# Swapping side chains on a minibinder for a Bhargavaea protein

The target is an Immunity protein 30 domain-containing protein from Bhargavaea, and the sequence used here may be just one domain of it.

Target sequence: MSPARSKLIDYEKLPDIISTAELNKLFKEVLELYQQKVYKSHEFLEILFELASRQALTYEILAPEIKSEIDKELCELWNTETYDEVDANLSIVLMLGLENCFEKIKKSLDEDQMSPEIRLEIEQAIKEAGDNISDPYWGMKE

The binder has 80 residues and meets the target with two helices.

Starting binder: RRRERLAEARESFIPRIERVFRRLIRLFGGEFTEELEELRRSVISGYRAFVESRPDPRAEREYEAQLMFLLRILRRLARR

This is the structural model for those sequences.
């Protein structure tokens, strides 16, 4: 079993409700390991999905410096070639409110060839986010 | 204060549910579309019924965690 696959299993077992402080530490760890080439891109995306789905339950925004680094990495990873990578990247973008990657995703509708299924997913994400990508909890502000 | 906008936040789960089910339908090449559409409708209906019952904040958070867990499991099953 590769180290990256072993780590994914550990993230899958995290409590569903976990503190933002602990999530900040985990996101930083995953970023560092990805930047050190420990993870392939699909492994990185799946681990980020596990963390982002837990972040979404906190109703808090990820620390700005960490959010910015993840946004940059997902921009660099974005492609419209496989459904699974689109689904993972897009889901993380929506859950964490990654503005720059979302703009790149929207542009890909005009610039890339893609399957009808991928086009549908991007179009649905645009409808879902509306003007509120930067605030993934956009009904909760007070 | 934060909970006064729960209706809008709760509707954010509907697109997540729909995305997972589109993924499942695609995985099976359309073979189980009717069954998966029925399950999707049941999950959405259950979520909306729960929200309409006006649960206290802790019960709501626990339901949201369970729903998110279900969606993660279904997504893992839909991966190739």
């Amino acid at each position: 079993m590769s180290p990256a696959r072993s780590k994914l299993i550990d993230y899958e077992k995290l409590p569903d409700i976990i503190s933002t402080a602990e999530l900040n530490k985990l996101f930083k760890e995953v970023l560092e390991l990805y930047q050190q080439k420990v993870y392939k891109s699909h492994e990185f995306l799946e681990i980020l999905f596990e963390l982002a789905s837990r972040q979404a339950l906190t109703y808090e925004i990820l620390a700005p410096e960490i959010k910015s680094e993840i946004d940059k990495e997902l921009c660099e990873l974005w492609n419209t070639e496989t459904y699974d990578e689109v689904d993972a990247n897009l889901s993380i973008v929506l859950m964490l409110g990654l503005e720059n990657c979302f703009e790149k995703i929207k542009k890909s509708l005009d610039e890339d060839q893609m399957s009808p299924e991928i086009r549908l997913e991007i179009e649905q994400a645009i409808k879902e986010a509306g003007d509120n990508i930067s605030d993934p909890y956009w009904g909760m502000k007070e | 204060r934060r909970r006064e906008r729960l209706a809008e936040a709760r509707e954010s789960f509907i697109p997540r549910i729909e995305r997972v089910f589109r993924r499942l339908i695609r995985l099976f090449g359309g073979e189980f579309t009717e069954e998966l559409e029925e399950l999707r409708r049941s999950v959405i209906s259950g979520y909306r019924a729960f929200v309409e019952s006006r649960p206290d904040p802790r019960a709501e958070r626990e339901y949201e965690a369970q729903l998110m867990f279900l969606l993660r499991i279904l997504r893992r099953l839909a991966r190739r």

The target's site spans several helices and nearby loops. It includes acidic residues such as Glu12, Glu50, Asp87 and Glu121, along with greasier ones such as Phe49, Leu57 and Met140.

All structures and outcomes here come from a prediction model, so real binding may differ. Each mutant carries swaps in the binder and is compared with the parent sequence, the best design up to that point.

## 1. What does arginine 19 to asparagine do?

The mutant is predicted to bind much more weakly. Arg19 forms salt bridges with the target's Glu121 and Glu128, and with asparagine there the binder cannot be placed reliably. A short, neutral side chain probably lacks the reach and charge these glutamates call for.

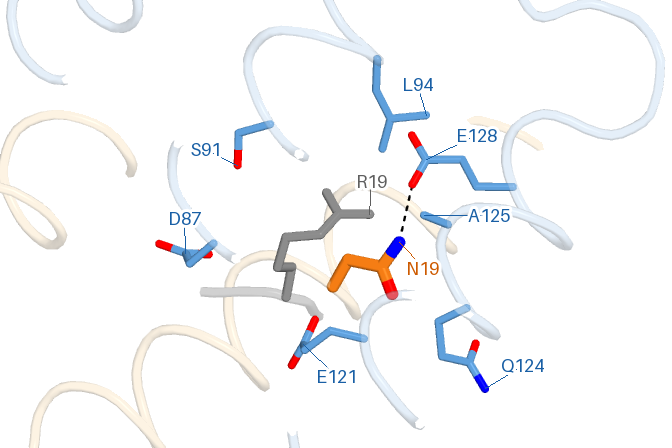
Arginine 19 to asparagine near the target's Glu121 and Glu128, with the old side chain gray, the new one orange and target residues blue. Each close-up shows one of several predicted models, with close polar atoms joined by dashes; only those that persist from model to model count as bonds in the text.

## 2. What about arginine 3 to valine with arginine 76 to histidine?

The modelled interface deteriorates sharply. Position 3 has no stable contact in either form. Arg76, on the second helix, pairs with the target's Glu12 and Glu50, whereas histidine manages only a hydrogen bond to Glu12. The lost charge pairing is the likelier cause, though neither swap is tested alone.

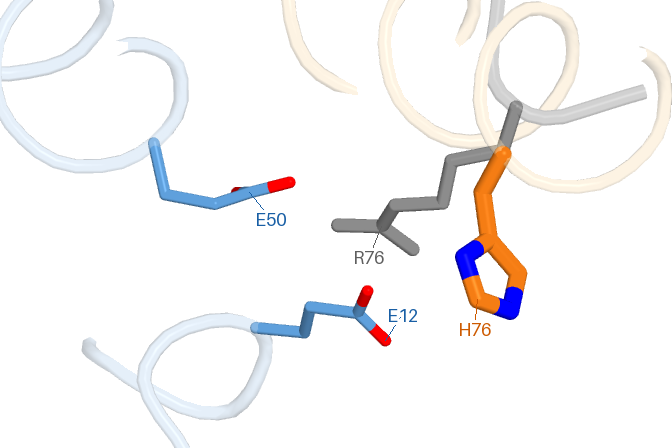
Arginine 76 to histidine beside the target's Glu12 and Glu50.

## 3. How does arginine 22 to proline fare?

Predicted binding is far weaker. Arg22 pairs with the target's Glu121 and rests against Gln124. Proline does neither, and the binder shifts, with its Arg23 and Arg26 picking up Glu121. Proline also tends to disrupt helices, so backbone strain may add to the lost charge.

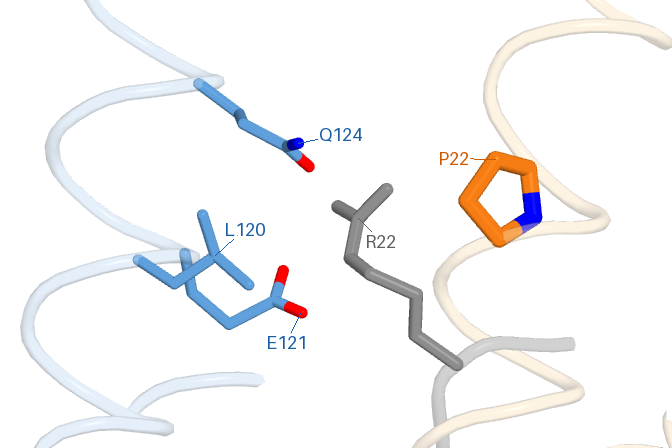
Arginine 22 to proline near the target's Leu120, Glu121 and Gln124.

## 4. What comes of leucine 27 to glutamine?

This mutant is predicted to bind more tightly, and it becomes the parent sequence. Neither side chain holds a contact with the target, and the binder's Arg1 even loses its touch on the target's Glu142. The contacts do not explain the gain.

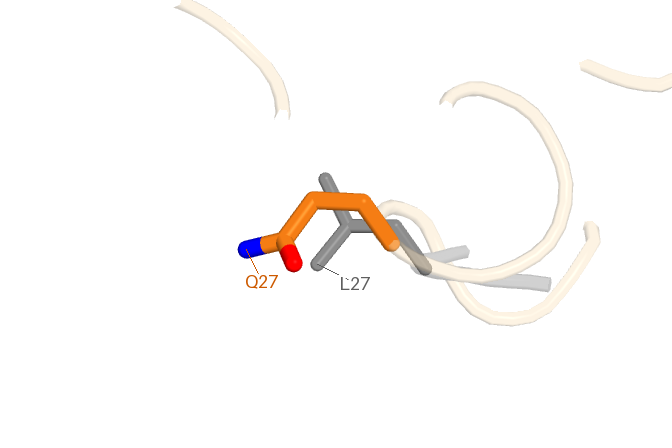
Leucine 27 to glutamine, with no target residue near enough to draw.

## 5. And arginine 22 to glutamate with arginine 26 to glutamine?

The pair is predicted to bind far more weakly. In the parent, Arg22 pairs with the target's Glu121, while Arg26 pairs with Glu117 and lies against Tyr83. The mutant has no dependable placement, plausibly because it removes positive charge and puts an acid next to an acid.

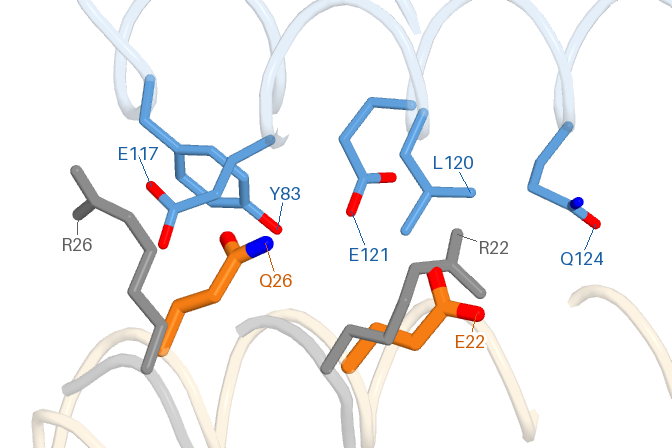
Arginine 22 to glutamate and arginine 26 to glutamine, overlaid on the parent's pose near the target's Tyr83, Glu117 and Glu121.

## 6. What does arginine 2 to glutamate do?

Predicted binding is essentially unchanged, and the parent stays. Neither residue makes a lasting contact from this end of the first helix, which probably explains why even a charge reversal is tolerated.

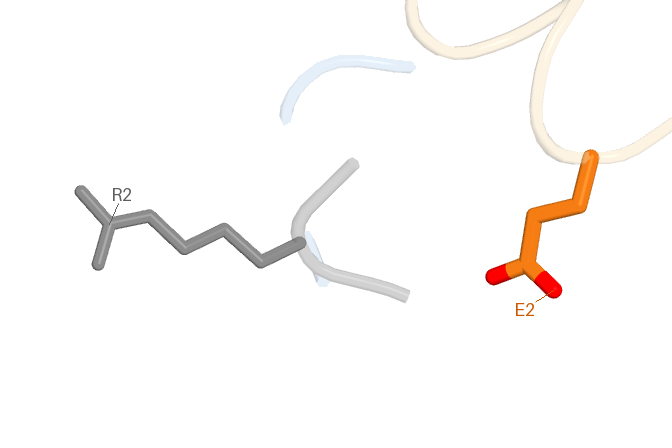
Arginine 2 to glutamate, with the old binder overlaid on the new pose and no target residue close enough to show.

## 7. What about proline 15 to lysine, arginine 19 to glutamate, proline 57 to serine and arginine 76 to aspartate?

The modelled interface deteriorates badly, leaving the binder's position uncertain. In the parent, Pro15 leans on the target's Glu128 and Pro57 has no regular partner. Arg19 and Arg76 both pair with target glutamates, so turning them into acids probably replaces attraction with repulsion.

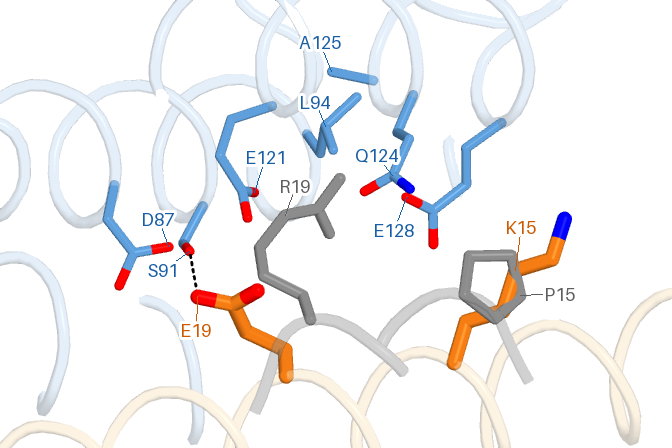
Arginine 19 to glutamate and proline 15 to lysine near the target's Glu121, Gln124 and Glu128.

## 8. How do proline 15 to arginine, arginine 61 to serine, arginine 75 to leucine and arginine 80 to lysine fare?

Together they are predicted to bind much more weakly. The binder shifts, and its new Arg15 lies against the target's Lys127 and Glu128. Ser61 loses a hydrogen bond to the backbone of the target's Leu57, and Leu75 gives up salt bridges to Glu46 and Asp87 and packing against Phe49. These losses likely matter more than position 80, which only grazed the target.

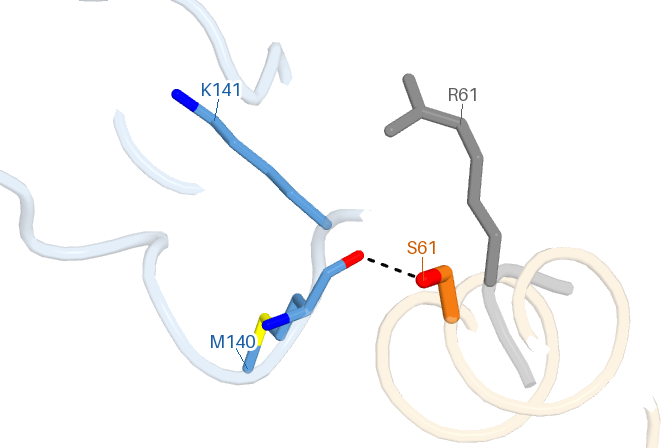
Arginine 61 to serine near the target's Met140 and Lys141, with the old binder overlaid on the new pose.

## 9. What comes of glycine 30 to alanine with glutamate 64 to leucine?

The modelled interface improves, and both swaps are carried forward. Leu64 trades a hydrogen bond to the target's Tyr59 for light contact with Leu57, Tyr59 and Met140. Removing an acid from this greasy patch may help. So may alanine, which stays clear of the target but suits a helix better than glycine.

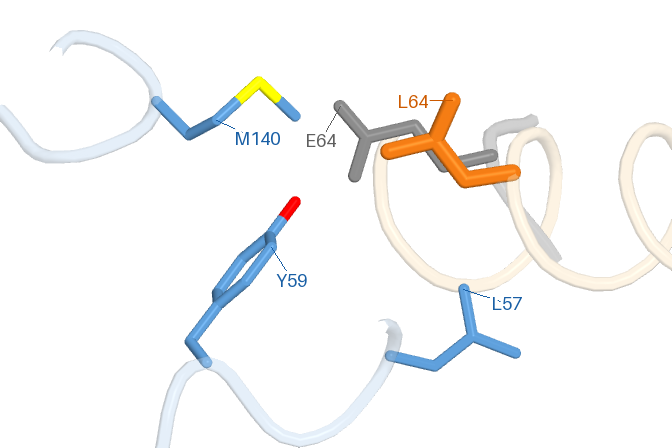
Glutamate 64 to leucine among the target's Leu57, Tyr59 and Met140.

## 10. And arginine 61 to histidine with methionine 68 to leucine?

Predicted binding drops steeply. His61 keeps the hydrogen bond to the backbone of the target's Leu57 and leans on Tyr59 instead of Ile17. Leu68 touches the target's Leu57 where methionine touched Ser53, and the binder's Ala65 loses Ile17. These modest rearrangements do not clearly account for so large a drop.

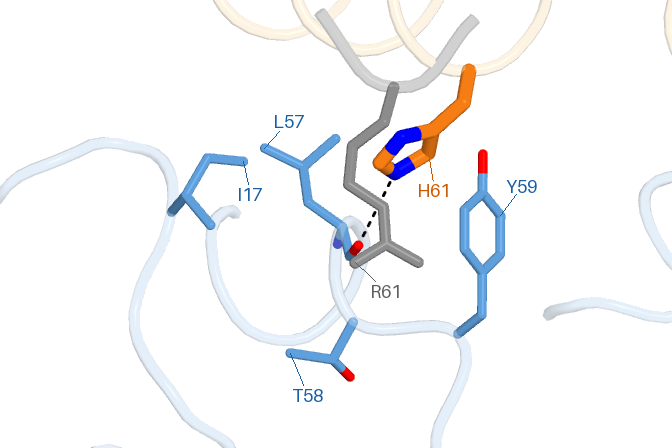
Arginine 61 to histidine near the target's Ile17, Leu57 and Tyr59.

## 11. What about arginine 16 to serine, alanine 65 to isoleucine, arginine 72 to glutamate and arginine 76 to lysine?

This mutant is predicted to bind far more weakly, and no convincing complex emerges. In the parent, Arg16 only brushes the target and Ala65 sits against its Ile17. Arg72 pairs with the target's Asp16 and Glu50, which would likely repel a glutamate. Lys76 keeps its charge, but cannot be judged apart from the other swaps.

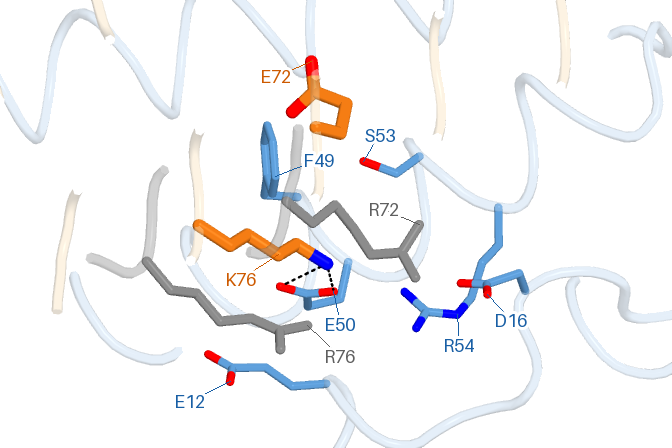
Arginine 72 to glutamate and arginine 76 to lysine near the target's Glu12, Asp16 and Glu50.

## 12. How do serine 12 to glutamine, proline 15 to glycine, arginine 61 to histidine and alanine 65 to arginine fare?

The combination is predicted to bind more tightly and becomes the parent sequence. Arg65 keeps alanine's contact with the target's Ile17, reaches Leu57 and adds a salt bridge to Asp16. Gln12 hydrogen bonds to the backbone of the target's Glu128, which Gly15 now only skims. His61 makes the same contacts as in mutant 10, hinting that Leu68 was the trouble there. The new polar contacts plausibly help, but no single swap can take the credit.

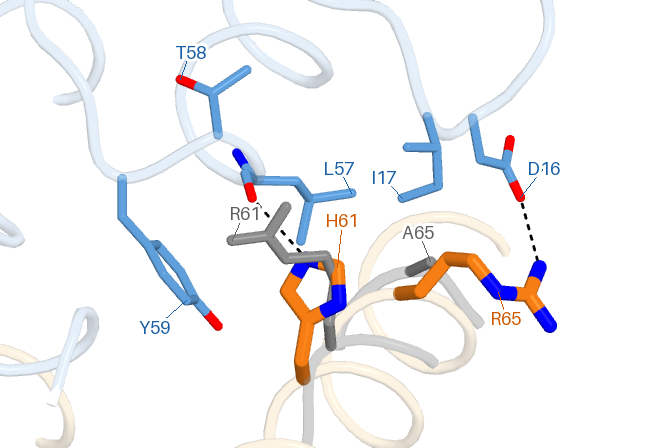
Alanine 65 to arginine and arginine 61 to histidine beside the target's Asp16, Ile17, Leu57 and Tyr59.

## 13. What does leucine 6 to arginine with arginine 76 to phenylalanine do?

The modelled interface deteriorates greatly, with no trustworthy binding arrangement. In the parent, Leu6 nestles against the target's Met140, and Arg76 pairs with Glu12 and Glu50. Both swaps look mismatched: a charge against a greasy side chain, and an uncharged ring against acids.

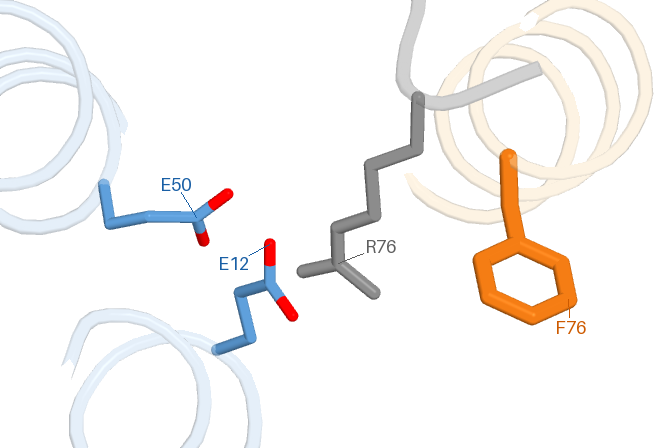
Arginine 76 to phenylalanine, overlaid on the parent's pose beside the target's Glu12 and Glu50.

## 14. And valine 20 to alanine with arginine 76 to phenylalanine?

Binding is predicted to be much weaker, and the binder's placement is unresolved. Val20 has no persistent target contact to lose, although shrinking it could affect the binder's fold. Phe76 is shared with the previous mutant, which points toward the lost salt bridges to the target's Glu12 and Glu50.

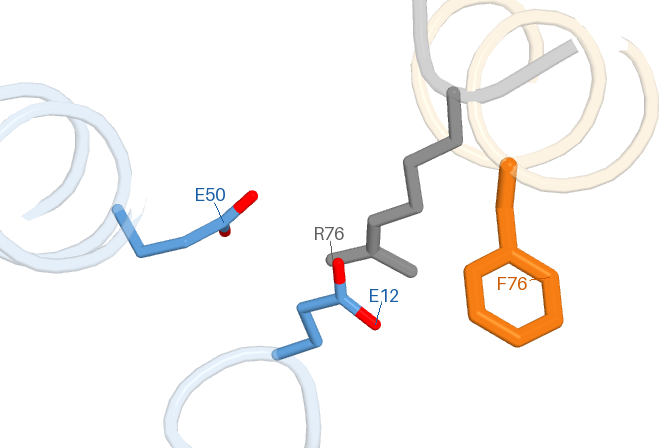
Arginine 76 to phenylalanine next to the target's Glu12 and Glu50.

## 15. What comes of arginine 16 to serine, arginine 19 to tyrosine, histidine 61 to tyrosine and arginine 76 to aspartate?

The set is predicted to bind far more weakly, with no reliable docking. In this parent, Arg16 lies on the target's Met95 and hydrogen bonds to Tyr137, while His61 holds the Leu57 backbone. Disturbing these may contribute, but removing the salt bridges of both Arg19 and Arg76 could be enough.

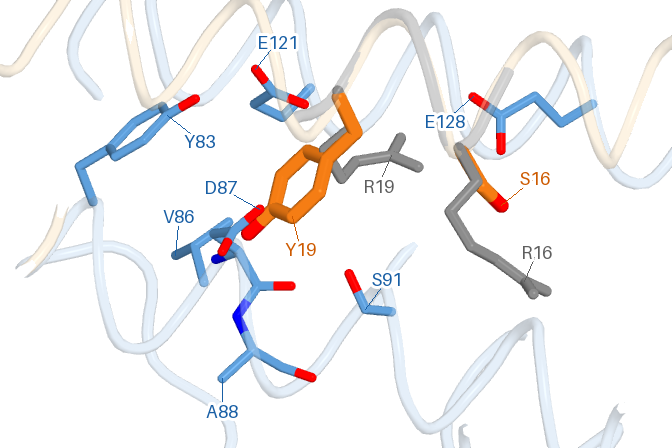
Arginine 19 to tyrosine and arginine 16 to serine, overlaid on the parent's pose near the target's Asp87, Glu121 and Glu128.

## 16. What about histidine 61 to arginine with leucine 64 to glutamate?

Restoring these starting residues makes the modelled interface deteriorate markedly. Glu64 regains its hydrogen bond to the target's Tyr59, while Arg61 bonds to the backbone of Met140 instead of Leu57. The binder's Leu6 loses the target's Met140, and its Arg2 loses a salt bridge to Glu142. The restored hydrogen bond apparently cannot offset this rearrangement.

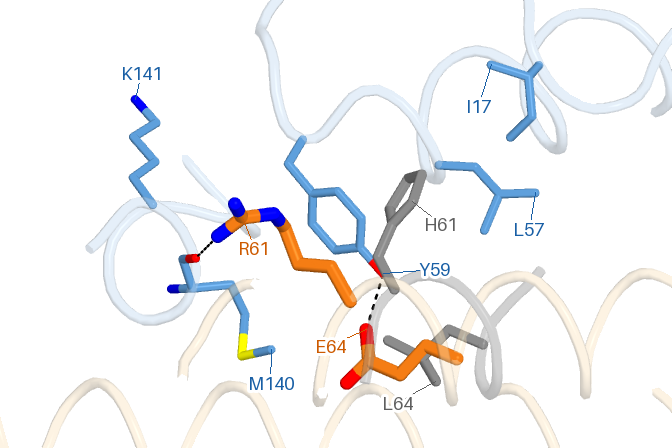
Histidine 61 to arginine and leucine 64 to glutamate near the target's Leu57, Tyr59 and Met140.

## 17. How do leucine 6 to isoleucine, arginine 16 to methionine, proline 57 to arginine and leucine 64 to asparagine fare?

The modelled interface holds about level, so the parent stays. Ile6 touches the target's Met140 more lightly, Met16 keeps Met95 but loses Tyr137, and Arg57 rests on Glu142 as proline did. Asn64 hydrogen bonds to the target's Tyr59 without bringing a charge. The binder's Arg19 also lets go of the target's Glu121, so gains and losses may cancel.

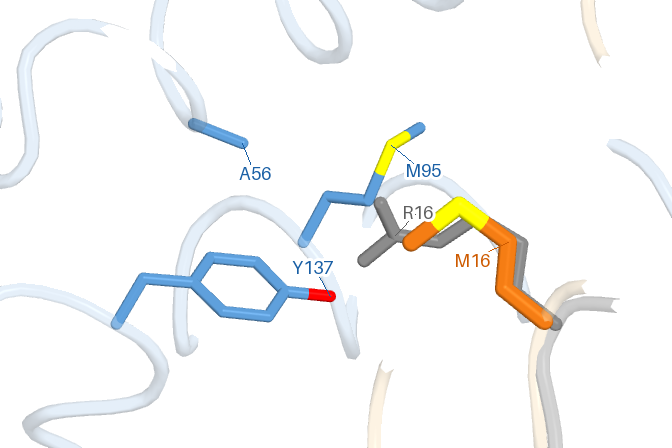
Arginine 16 to methionine near the target's Ala56, Met95 and Tyr137.

## 18. And arginine 19 to glutamine, arginine 26 to asparagine, arginine 76 to glutamine and arginine 79 to leucine?

Predicted binding is far weaker, and the complex cannot be modelled with confidence. Each of these arginines pairs with target glutamates in the parent, including Arg79 with Glu12 and Glu46. Glutamine and asparagine can still donate hydrogen bonds, but that seems a poor substitute for positive charge.

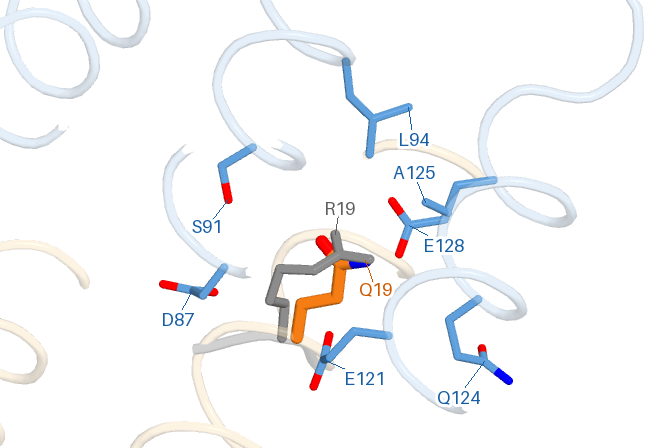
Arginine 19 to glutamine, overlaid on the parent's pose near the target's Glu121, Gln124 and Glu128.

## What does this target want from a binder?

The best design is mutant 12, which also carries the swaps from mutants 4 and 9. It is predicted to bind much more tightly than the starting binder, with a confidently modelled interface.

Final binder: RRRERLAEAREQFIGRIERVFRRLIRQFGAEFTEELEELRRSVISGYRAFVESRPDPRAEHEYLRQLMFLLRILRRLARR

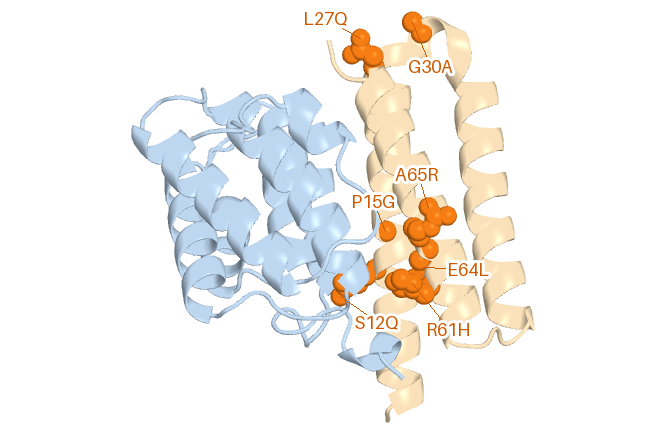
The final complex, with the target pale blue, the binder pale orange and side chains that differ from the start as orange spheres.

The predictions favor long, positive side chains facing the target's acids. On the binder's first helix, Arg19, Arg22, Arg23 and Arg26 cover the target's Asp84, Asp87, Glu117, Glu121 and Glu128. Along and just past the second, Arg65, Arg72, Arg75, Arg76 and Arg79 meet the target's Glu12, Asp16, Glu46, Glu50 and Asp87. Only positions 19 and 22 are tested by single swaps, but every mutant replacing Arg76 is also predicted to bind far more weakly.

Around the target's Leu57, Tyr59 and Met140, the predictions lean toward uncharged partners: a greasy residue at binder position 6, leucine or perhaps asparagine at 64, and methionine at 68. His61 and Gln12 add hydrogen bonds to the target's backbone. This evidence is softer, since it comes from combined swaps.

The predictions argue against neutralizing or reversing the arginines that face the main acidic patches, and against proline at position 22. Positions away from the target still deserve a try, as the predicted gain from Gln27 shows.